Engineer: The site on our target, mannosyl-3-phosphoglycerate phosphatase from an unclassified Oleiphilus, mixes greasy side chains with acids, bases and amides. A binder has to cover the nonpolar patches without stranding the polar groups among them. Ours is a 63-residue helical minibinder.

The target sequence is: MRPLNDILIFTDLDGTLLDHETYSYKAAQGAITVLRERNAHIIPVTSKTRAEVMILRASLELNTPFVVENGAAVFIPKSQFEFNHDSLLDCDEFWCKAFGLPREQHQDLMSKLSRELQDCCMTFGMLGNKQIAEVTGLSLDHAALANQREYSDPILWQGSDVQKSQLRKEVEGLGYRIQEGGRFLHITNGYDKGKALVWLKQQYICNNANTPFRAIALGDSDNDIDMLEAADQAIVIKNPNKPTLMLPSDINEIRSASAGPKGWAESLSSFLDLDLGEPSL

The starting binder is: SVSEEFVRALRLMSKELLERLADDLEEDLQDAEDDGDDEEEKEEIEEMIEAAEEVLEEKFGVQ

Backbone model:
């Protein structure tokens, strides 16, 4: 079989690799197995926390880097790279590239906003796990894992649209940005999933004698646009619960026929000529 | 009650993350007591704390 060790597969999780209702990756398991046998690199890129992603990585037996909190940090297994790590944080079995501000600094940032706007912001840290569970519909234990943020602190917005515009202006005046995700806002210092992809691809190239790598990105929603745009090949996974995701023109894109892990497997199998075998019936 | 997935996550955490989680859960329990939340909710939080403390002791020797 042709090796795929020059292929980096940057993939979103919910609604892309994972079924949006059941959170199962079972329909993708065959493709995952073949990709690993051919030495392709499957790299999760997600809004989830490290605590949440570690469970999935163990289940999928992944030993590749992963990107958490919408690009706020990249975790790299120490066994994966033998390179200069002077600019990286030591995080036990991982090196960590932090693009976002440490969570504890977000309170200082909030204190610099006008009092009116502070009163409209309820961060995950302020809410606590029970209220996060109530607002998100997560069970208490899953809310606790989602609350193990290291480089972000999501804001439940409680103000008006006019106040949100004022918030954006004050945050930008401090040198930061507002990213929206449903009912939650995120104050970022300009990180995104796309910048994390570009940075990590460069690390693969440098660590491999400047050998070229090809980045494939898979995603299904608006928070994947930056990643999809940054890749050499975008694969847009069908999302049955939302309007068709639109990308800027001139991107190399494939659109899946199926949603979730089935679309993930079908699209990668077709694009990379994977032989997954024929399922009976 | 505490899911198997949650316990598995605890066993994968660093010491610092697990201690932070345990502290957050203690605060959640105090808030639930102050707010008069029902016993089932308080019991779930207590079970999560116990799981986190067991992992801290088992994996890192924390008492």
């Amino acid at each position: 079989m042709r090796p795929l060790n020059d292929i980096l597969i940057f993939t979103d999780l919910d609604g892309t690799l994972l079924d949006h209702e059941t959170y199962s990756y079972k329909a993708a398991q065959g493709a995952i197995t073949v990709l690993r046998e051919r030495n392709a690199h499957i790299i999760p890129v997600t809004s989830k926390t490290r605590a949440e992603v570690m469970i999935l990585r163990a289940s999928l037996e992944l030993n590749t880097p992963f990107v958490v909190e919408n690009g706020a940090a990249v975790f790299i297994p120490k066994s994966q790279f033998e390179f200069n790590h002077d600019s990286l944080l030591d995080c036990d079995e991982f090196w960590c590239k932090a693009f976002g501000l440490p969570r504890e600094q977000h309170q200082d940032l909030m204190s610099k906003l006008s009092r009116e706007l502070q009163d409209c912001c309820m961060t995950f840290g302020m809410l606590g796990n029970k209220q996060i569970a109530e607002v998100t519909g997560l069970s208490l234990d899953h809310a606790a894992l989602a609350n193990q943020r290291e480089y972000s602190d999501p804001i439940l917005w409680q103000g008006s649209d006019v106040q949100k515009s004022q918030l954006r202006k004050e945050v930008e005046g401090l040198g930061y940005r507002i990213q929206e995700g449903g009912r939650f806002l995120h104050i970022t210092n300009g990180y995104d999933k796309g910048k994390a992809l570009v940075w990590l691809k460069q690390q693969y190239i440098c660590n491999n004698a400047n050998t070229p790598f090809r980045a494939i990105a898979l995603g299904d929603s608006d928070n994947d646009i930056d990643m999809l745009e940054a890749a050499d090949q975008a694969i847009v996974i069908k999302n049955p619960n939302k309007p068709t995701l639109m990308l800027p023109s001139d991107i190399n894109e494939i659109r899946s026929a199926s949603a979730g892990p089935k679309g993930w497997a079908e699209s990668l199998s077709s694009f990379l000529d994977l032989d997954l075998g024929e399922p009976s019936l | 009650s505490v899911s198997e997935e949650f316990v598995r996550a605890l066993r994968l955490m660093s010491k610092e993350l697990l201690e932070r989680l345990a502290d957050d859960l203690e605060e959640d329990l105090q808030d639930a007591e102050d707010d008069g939340d029902d016993e089932e909710e308080k019991e779930e939080i207590e079970e999560m704390i116990e799981a986190a403390e067991e992992v801290l002791e088992e994996k890192f020797g924390v008492q």

Analyst: The structures are models, so every effect on binding is a prediction and not a measurement. Each step is compared with the parent sequence, meaning the best design so far.

Engineer: In the binder's first helix, E5 lies against the target's I55 and hydrogen-bonds to its H142. Is this binder improved by E5K?

Analyst: It appears not; predicted binding worsens. Lysine only grazes those two residues, and the binder's S3 loses its backbone hydrogen bond to the target's D141. Glutamate can accept a hydrogen bond from histidine and a charged lysine cannot, which may explain the drop.

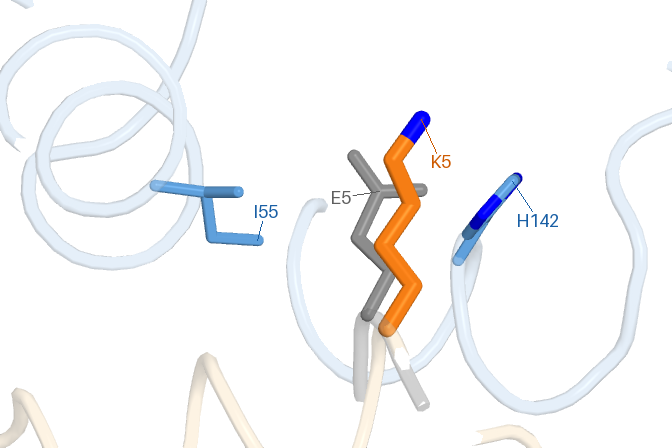
E5K beside the target's I55 and H142, with the old side chain gray, the new one orange and target residues blue. In every panel, a dashed line is a polar contact in that particular model; the description keeps to bonds found in a majority of the models.

Engineer: Next come E5Q, L21F and E41L together. In the second helix L21 rests on the target's Q148, and in the third E41 forms a salt bridge with its K130. What happens to binding?

Analyst: It likely goes down. Q5 touches H142 without the hydrogen bond, F21 reaches the target's A144 as well as Q148, and L41 meets K130 with no charge to offer. The two lost polar interactions may outweigh the added surface, but no single replacement can be blamed.

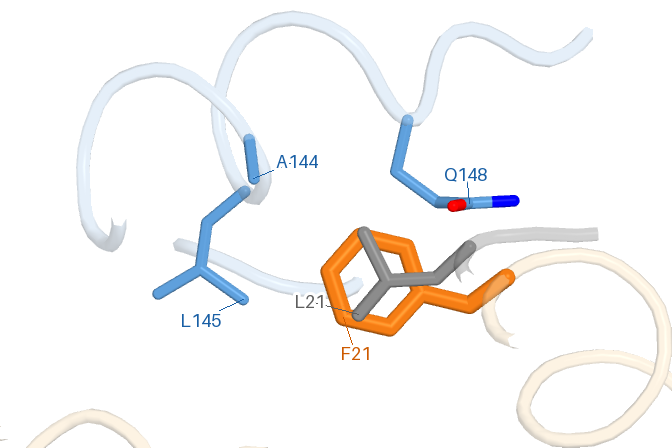
L21F with the target's A144, L145 and Q148.

Engineer: The binder's M48, in the third helix, sits against the target's L140 and D141. Tell me whether M48F leaves binding better or worse.

Analyst: Worse, by prediction. Phenylalanine touches the same pair, while S3 again loses its backbone bond and the binder's D28 gains one to the backbone of the target's N129. A rigid ring may fit here less comfortably than flexible methionine.

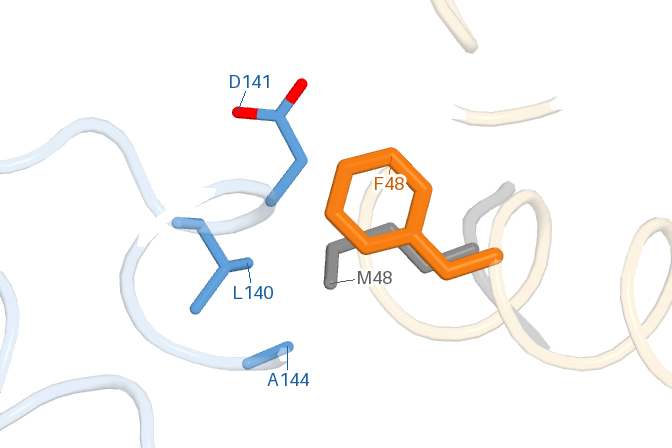
M48F with the target's L140, D141 and A144.

Engineer: L17, in the binder's second helix, contacts the target's E150. Could L17D give a tighter hold?

Analyst: No, the modelled hold stays similar. Aspartate makes a salt bridge with the target's R50 but also sits near the negative E150. The attraction and repulsion plausibly cancel.

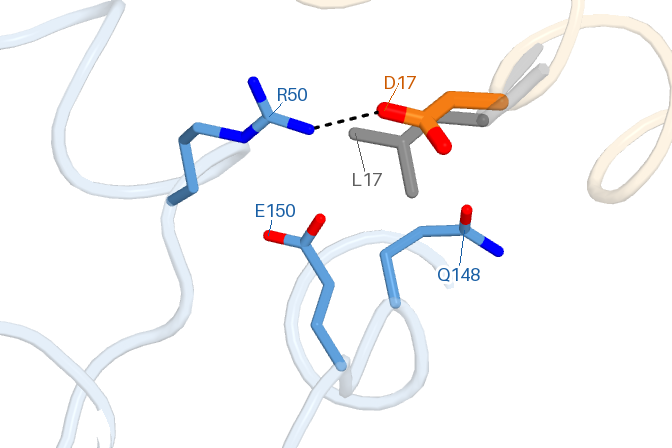
L17D with the target's R50, Q148 and E150.

Engineer: Take L21N, D37P and E41D. L21 leans on the target's Q148, while D37, in a binder loop, and E41 both pair with its K130. Say whether this set raises binding.

Analyst: It doesn't; it lowers predicted binding sharply. N21 hydrogen-bonds to Q148 and D41 keeps a salt bridge, but P37 has no stable contact. Proline could distort the loop, or leucine's nonpolar surface could be missed; this step cannot separate them.

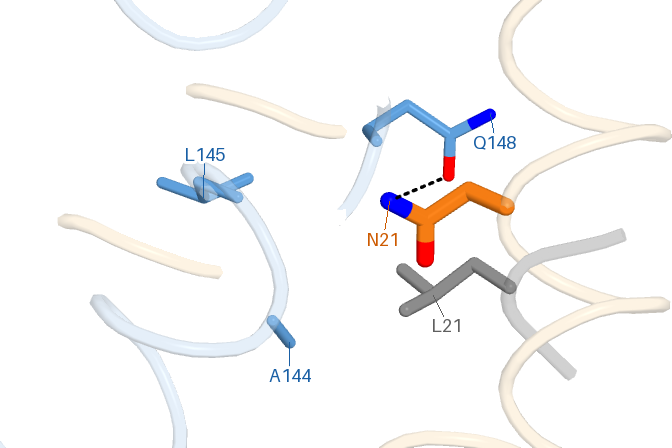
L21N with the target's A144, L145 and Q148.

Engineer: D28, in the binder's second helix, presses against the target's N129 and hydrogen-bonds to it. True or false: D28S would favor binding.

Analyst: True, in the model, so D28S enters the parent sequence. Serine keeps the hydrogen bond with less bulk and no charge, which may let the binder settle differently. The binder's M13 and L17 now reach the target's A51, and its S14 meets the target's D92, although the S3 backbone bond and L17's contact with E150 go.

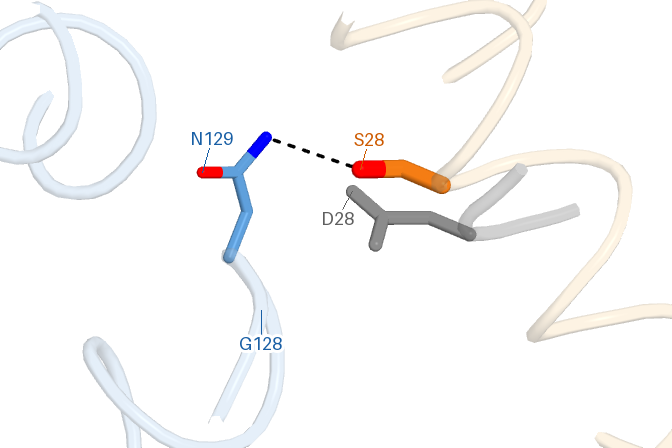
D28S with the target's G128 and N129.

Engineer: Now E5M, F6S and D37Y. E5 still meets the target's I55 and H142, its neighbor F6 covers the target's D141 and L145, and D37 pairs with K130. Do these improve the binder?

Analyst: It appears not; computed binding worsens greatly. M5 shifts to the target's S59, S6 has no lasting contact, and Y37 lies against K130 and L140. The binder's E44 and M48 come off L140, and S3 loses its remaining bond to D141. Losing the first helix's anchors may have shifted the whole binder, though the three effects are entangled.

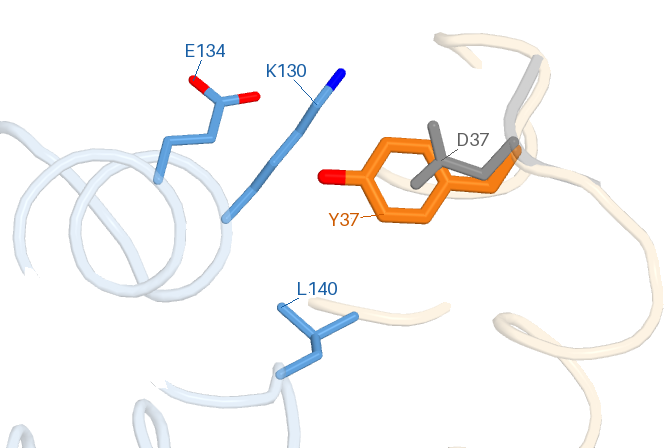
D37Y with the target's K130, E134 and L140, the old binder laid onto the new pose.

Engineer: Consider F6Y, R20Q and S28D. F6 lies on the target's D141 and L145, and S28 bonds to its N129. R20, in the second helix, pairs with the target's E150 but sits near its positive R50. What happens to binding in this variant?

Analyst: It likely falls a long way. Y6 keeps the same partners, Q20 gives up the salt bridge and only brushes Q148, and D28 crowds against N129 again. The binder's M13 also leaves A51. Undoing the helpful serine probably contributes, but the other two replacements may as well.

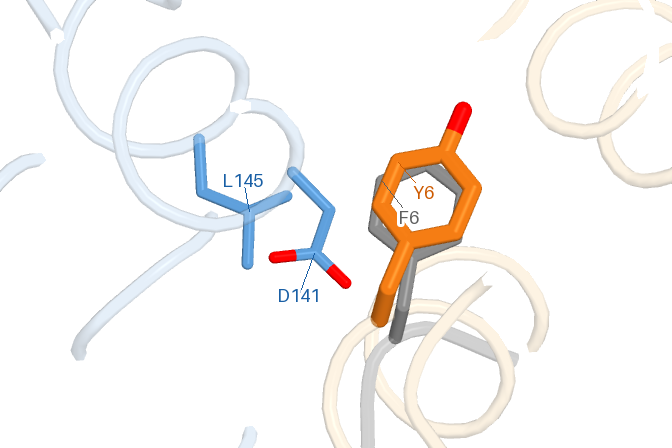
F6Y with the target's D141 and L145.

Engineer: In the parent sequence, L17 now rests on the target's R50 and A51. Does L17S leave binding better or worse?

Analyst: Better, as predicted, and L17S is carried forward. Serine only skims the target's R50 and Q148. S3 regains its backbone bond, while the binder's M13 and L21 lose contact with A51 and A144 respectively. With aspartate tolerated earlier, leucine seems dispensable here, and a small neutral group may suit a spot between opposite charges.

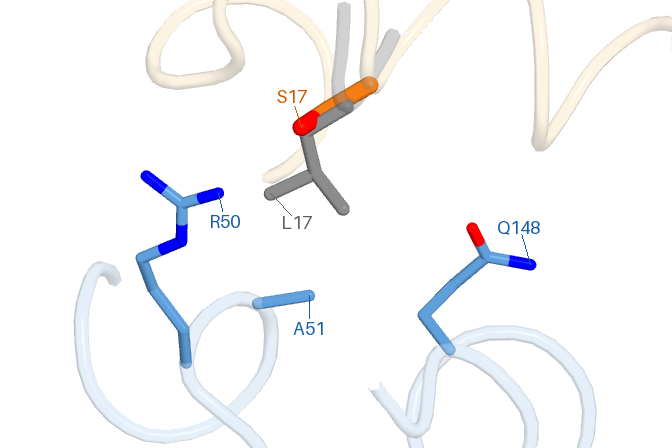
L17S with the target's R50, A51 and Q148.

Engineer: Back to E5, against the target's I55 and bonded to its H142. Could E5I tighten the hold?

Analyst: No, a looser hold is expected. Isoleucine touches H142 but cannot hydrogen-bond to it, and the I55 contact goes too. Every variant at this position has lost that bond, which suggests it matters.

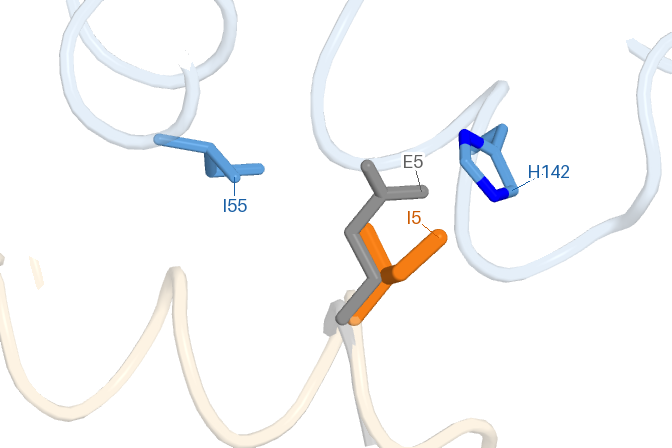
E5I with the target's I55 and H142.

Engineer: D37 lies against the target's K130 and forms a salt bridge with it. Say whether D37Y alone raises binding.

Analyst: It doesn't; predicted binding is flat. Tyrosine stays against K130, perhaps trading the charge pair for contact with lysine's carbon chain, while E41 still supplies an acid. This points toward E5M or F6S for the earlier large loss, although the parent sequence was different then.

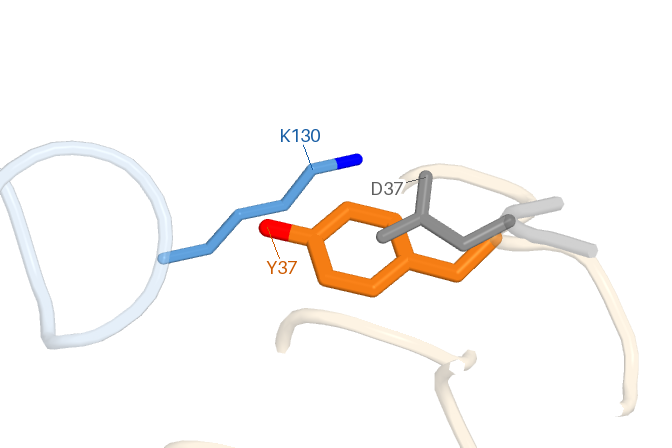
D37Y with the target's K130.

Engineer: Next are V2P, R8T and E58D. Near the binder's N-terminus, V2 grazes the target's D141, and R8, in the first helix, grazes its I55 and S59. E58, in the third helix, has no stable target contact. True or false: these would favor binding.

Analyst: True, according to the prediction, and all three join the parent sequence. P2 still just brushes D141, and neither T8 nor D58 makes a lasting contact. The contacts don't explain the gain, and no one replacement can take the credit.

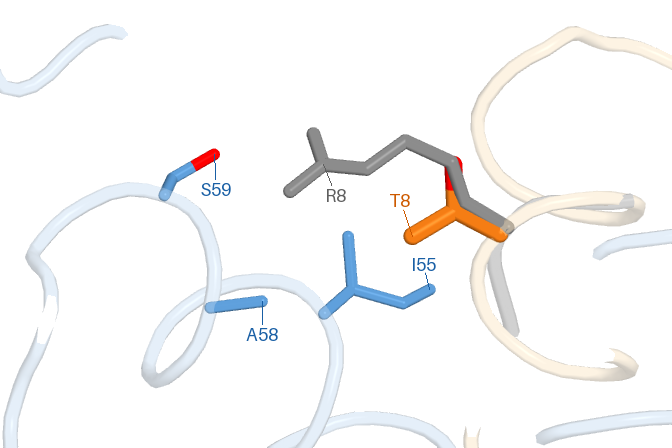
R8T with the target's I55, A58 and S59.

Engineer: M48 still sits against the target's L140 and D141. Is the binder improved by M48R?

Analyst: It appears not; modelled binding worsens. Arginine forms a salt bridge with D141 but abandons L140. The binder's D24 and S28 lose their hydrogen bonds to N129, with D24 turning to Q148, and E41 loses its bridge to K130. As with phenylalanine, a larger side chain seems to disturb the fit, and the new charge pair doesn't compensate.

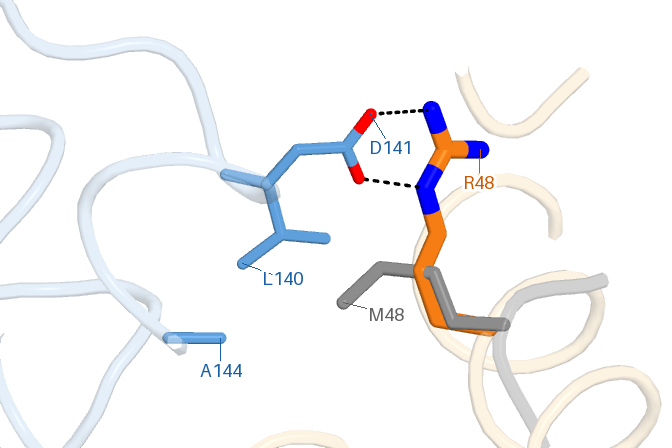
M48R with the target's L140, D141 and A144.

Engineer: L25, in the binder's second helix, is only in glancing contact with the target's N129 and A144. What happens to binding with L25V?

Analyst: It likely stays put, so the parent sequence stands. Valine grazes the same two residues, and trimming a side chain so lightly engaged presumably costs little.

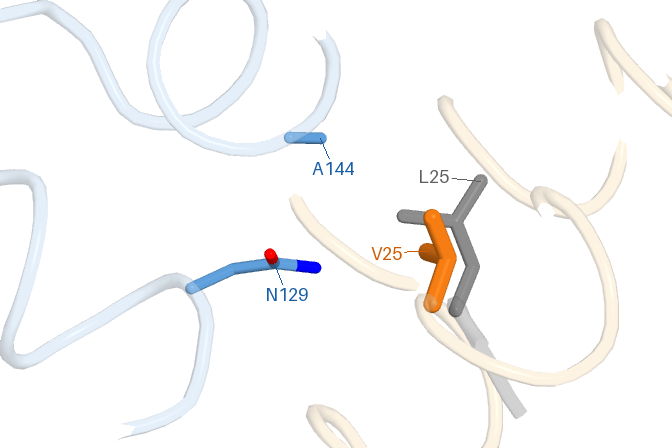
L25V with the target's N129 and A144.

Engineer: Which design comes out best overall?

Analyst: The one carrying V2P, R8T, L17S, D28S and E58D. It is predicted to bind far better than the start, with a confidently modelled interface.

Its sequence is: SPSEEFVTALRLMSKESLERLADDLEESLQDAEDDGDDEEEKEEIEEMIEAAEEVLEDKFGVQ

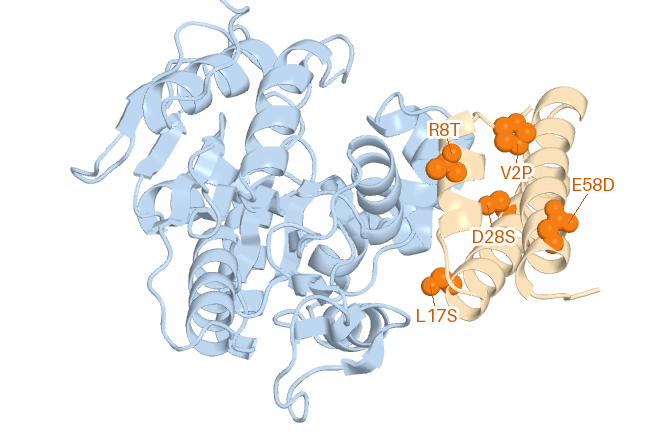
The final complex, with the target pale blue, the binder pale orange and side chains that differ from the start as orange spheres.

Engineer: What does this target want from a binder?

Analyst: The predictions favor nonpolar cover from the binder's F6, A9 and L12 over the target's L145, I55 and M54. They also favor flexible M48 on the target's L140, with the binder's E44 and I45 alongside, and L21 against the target's Q148. Of these, only position 48 was varied alone.

Around that cover, they favor glutamate at binder position 5 for the target's H142, and small neutral serines at 17 and 28. The binder's S3, S14 and D24 hydrogen-bond to the target's D141, D92 and N129 respectively. The target's K130 pairs with binder acids at 37 and 41, though 37 tolerates tyrosine.

They disfavor lysine or isoleucine at position 5, and phenylalanine or arginine at 48. A new salt bridge brings no predicted gain here when it comes with a nearby like charge or displaces existing contacts.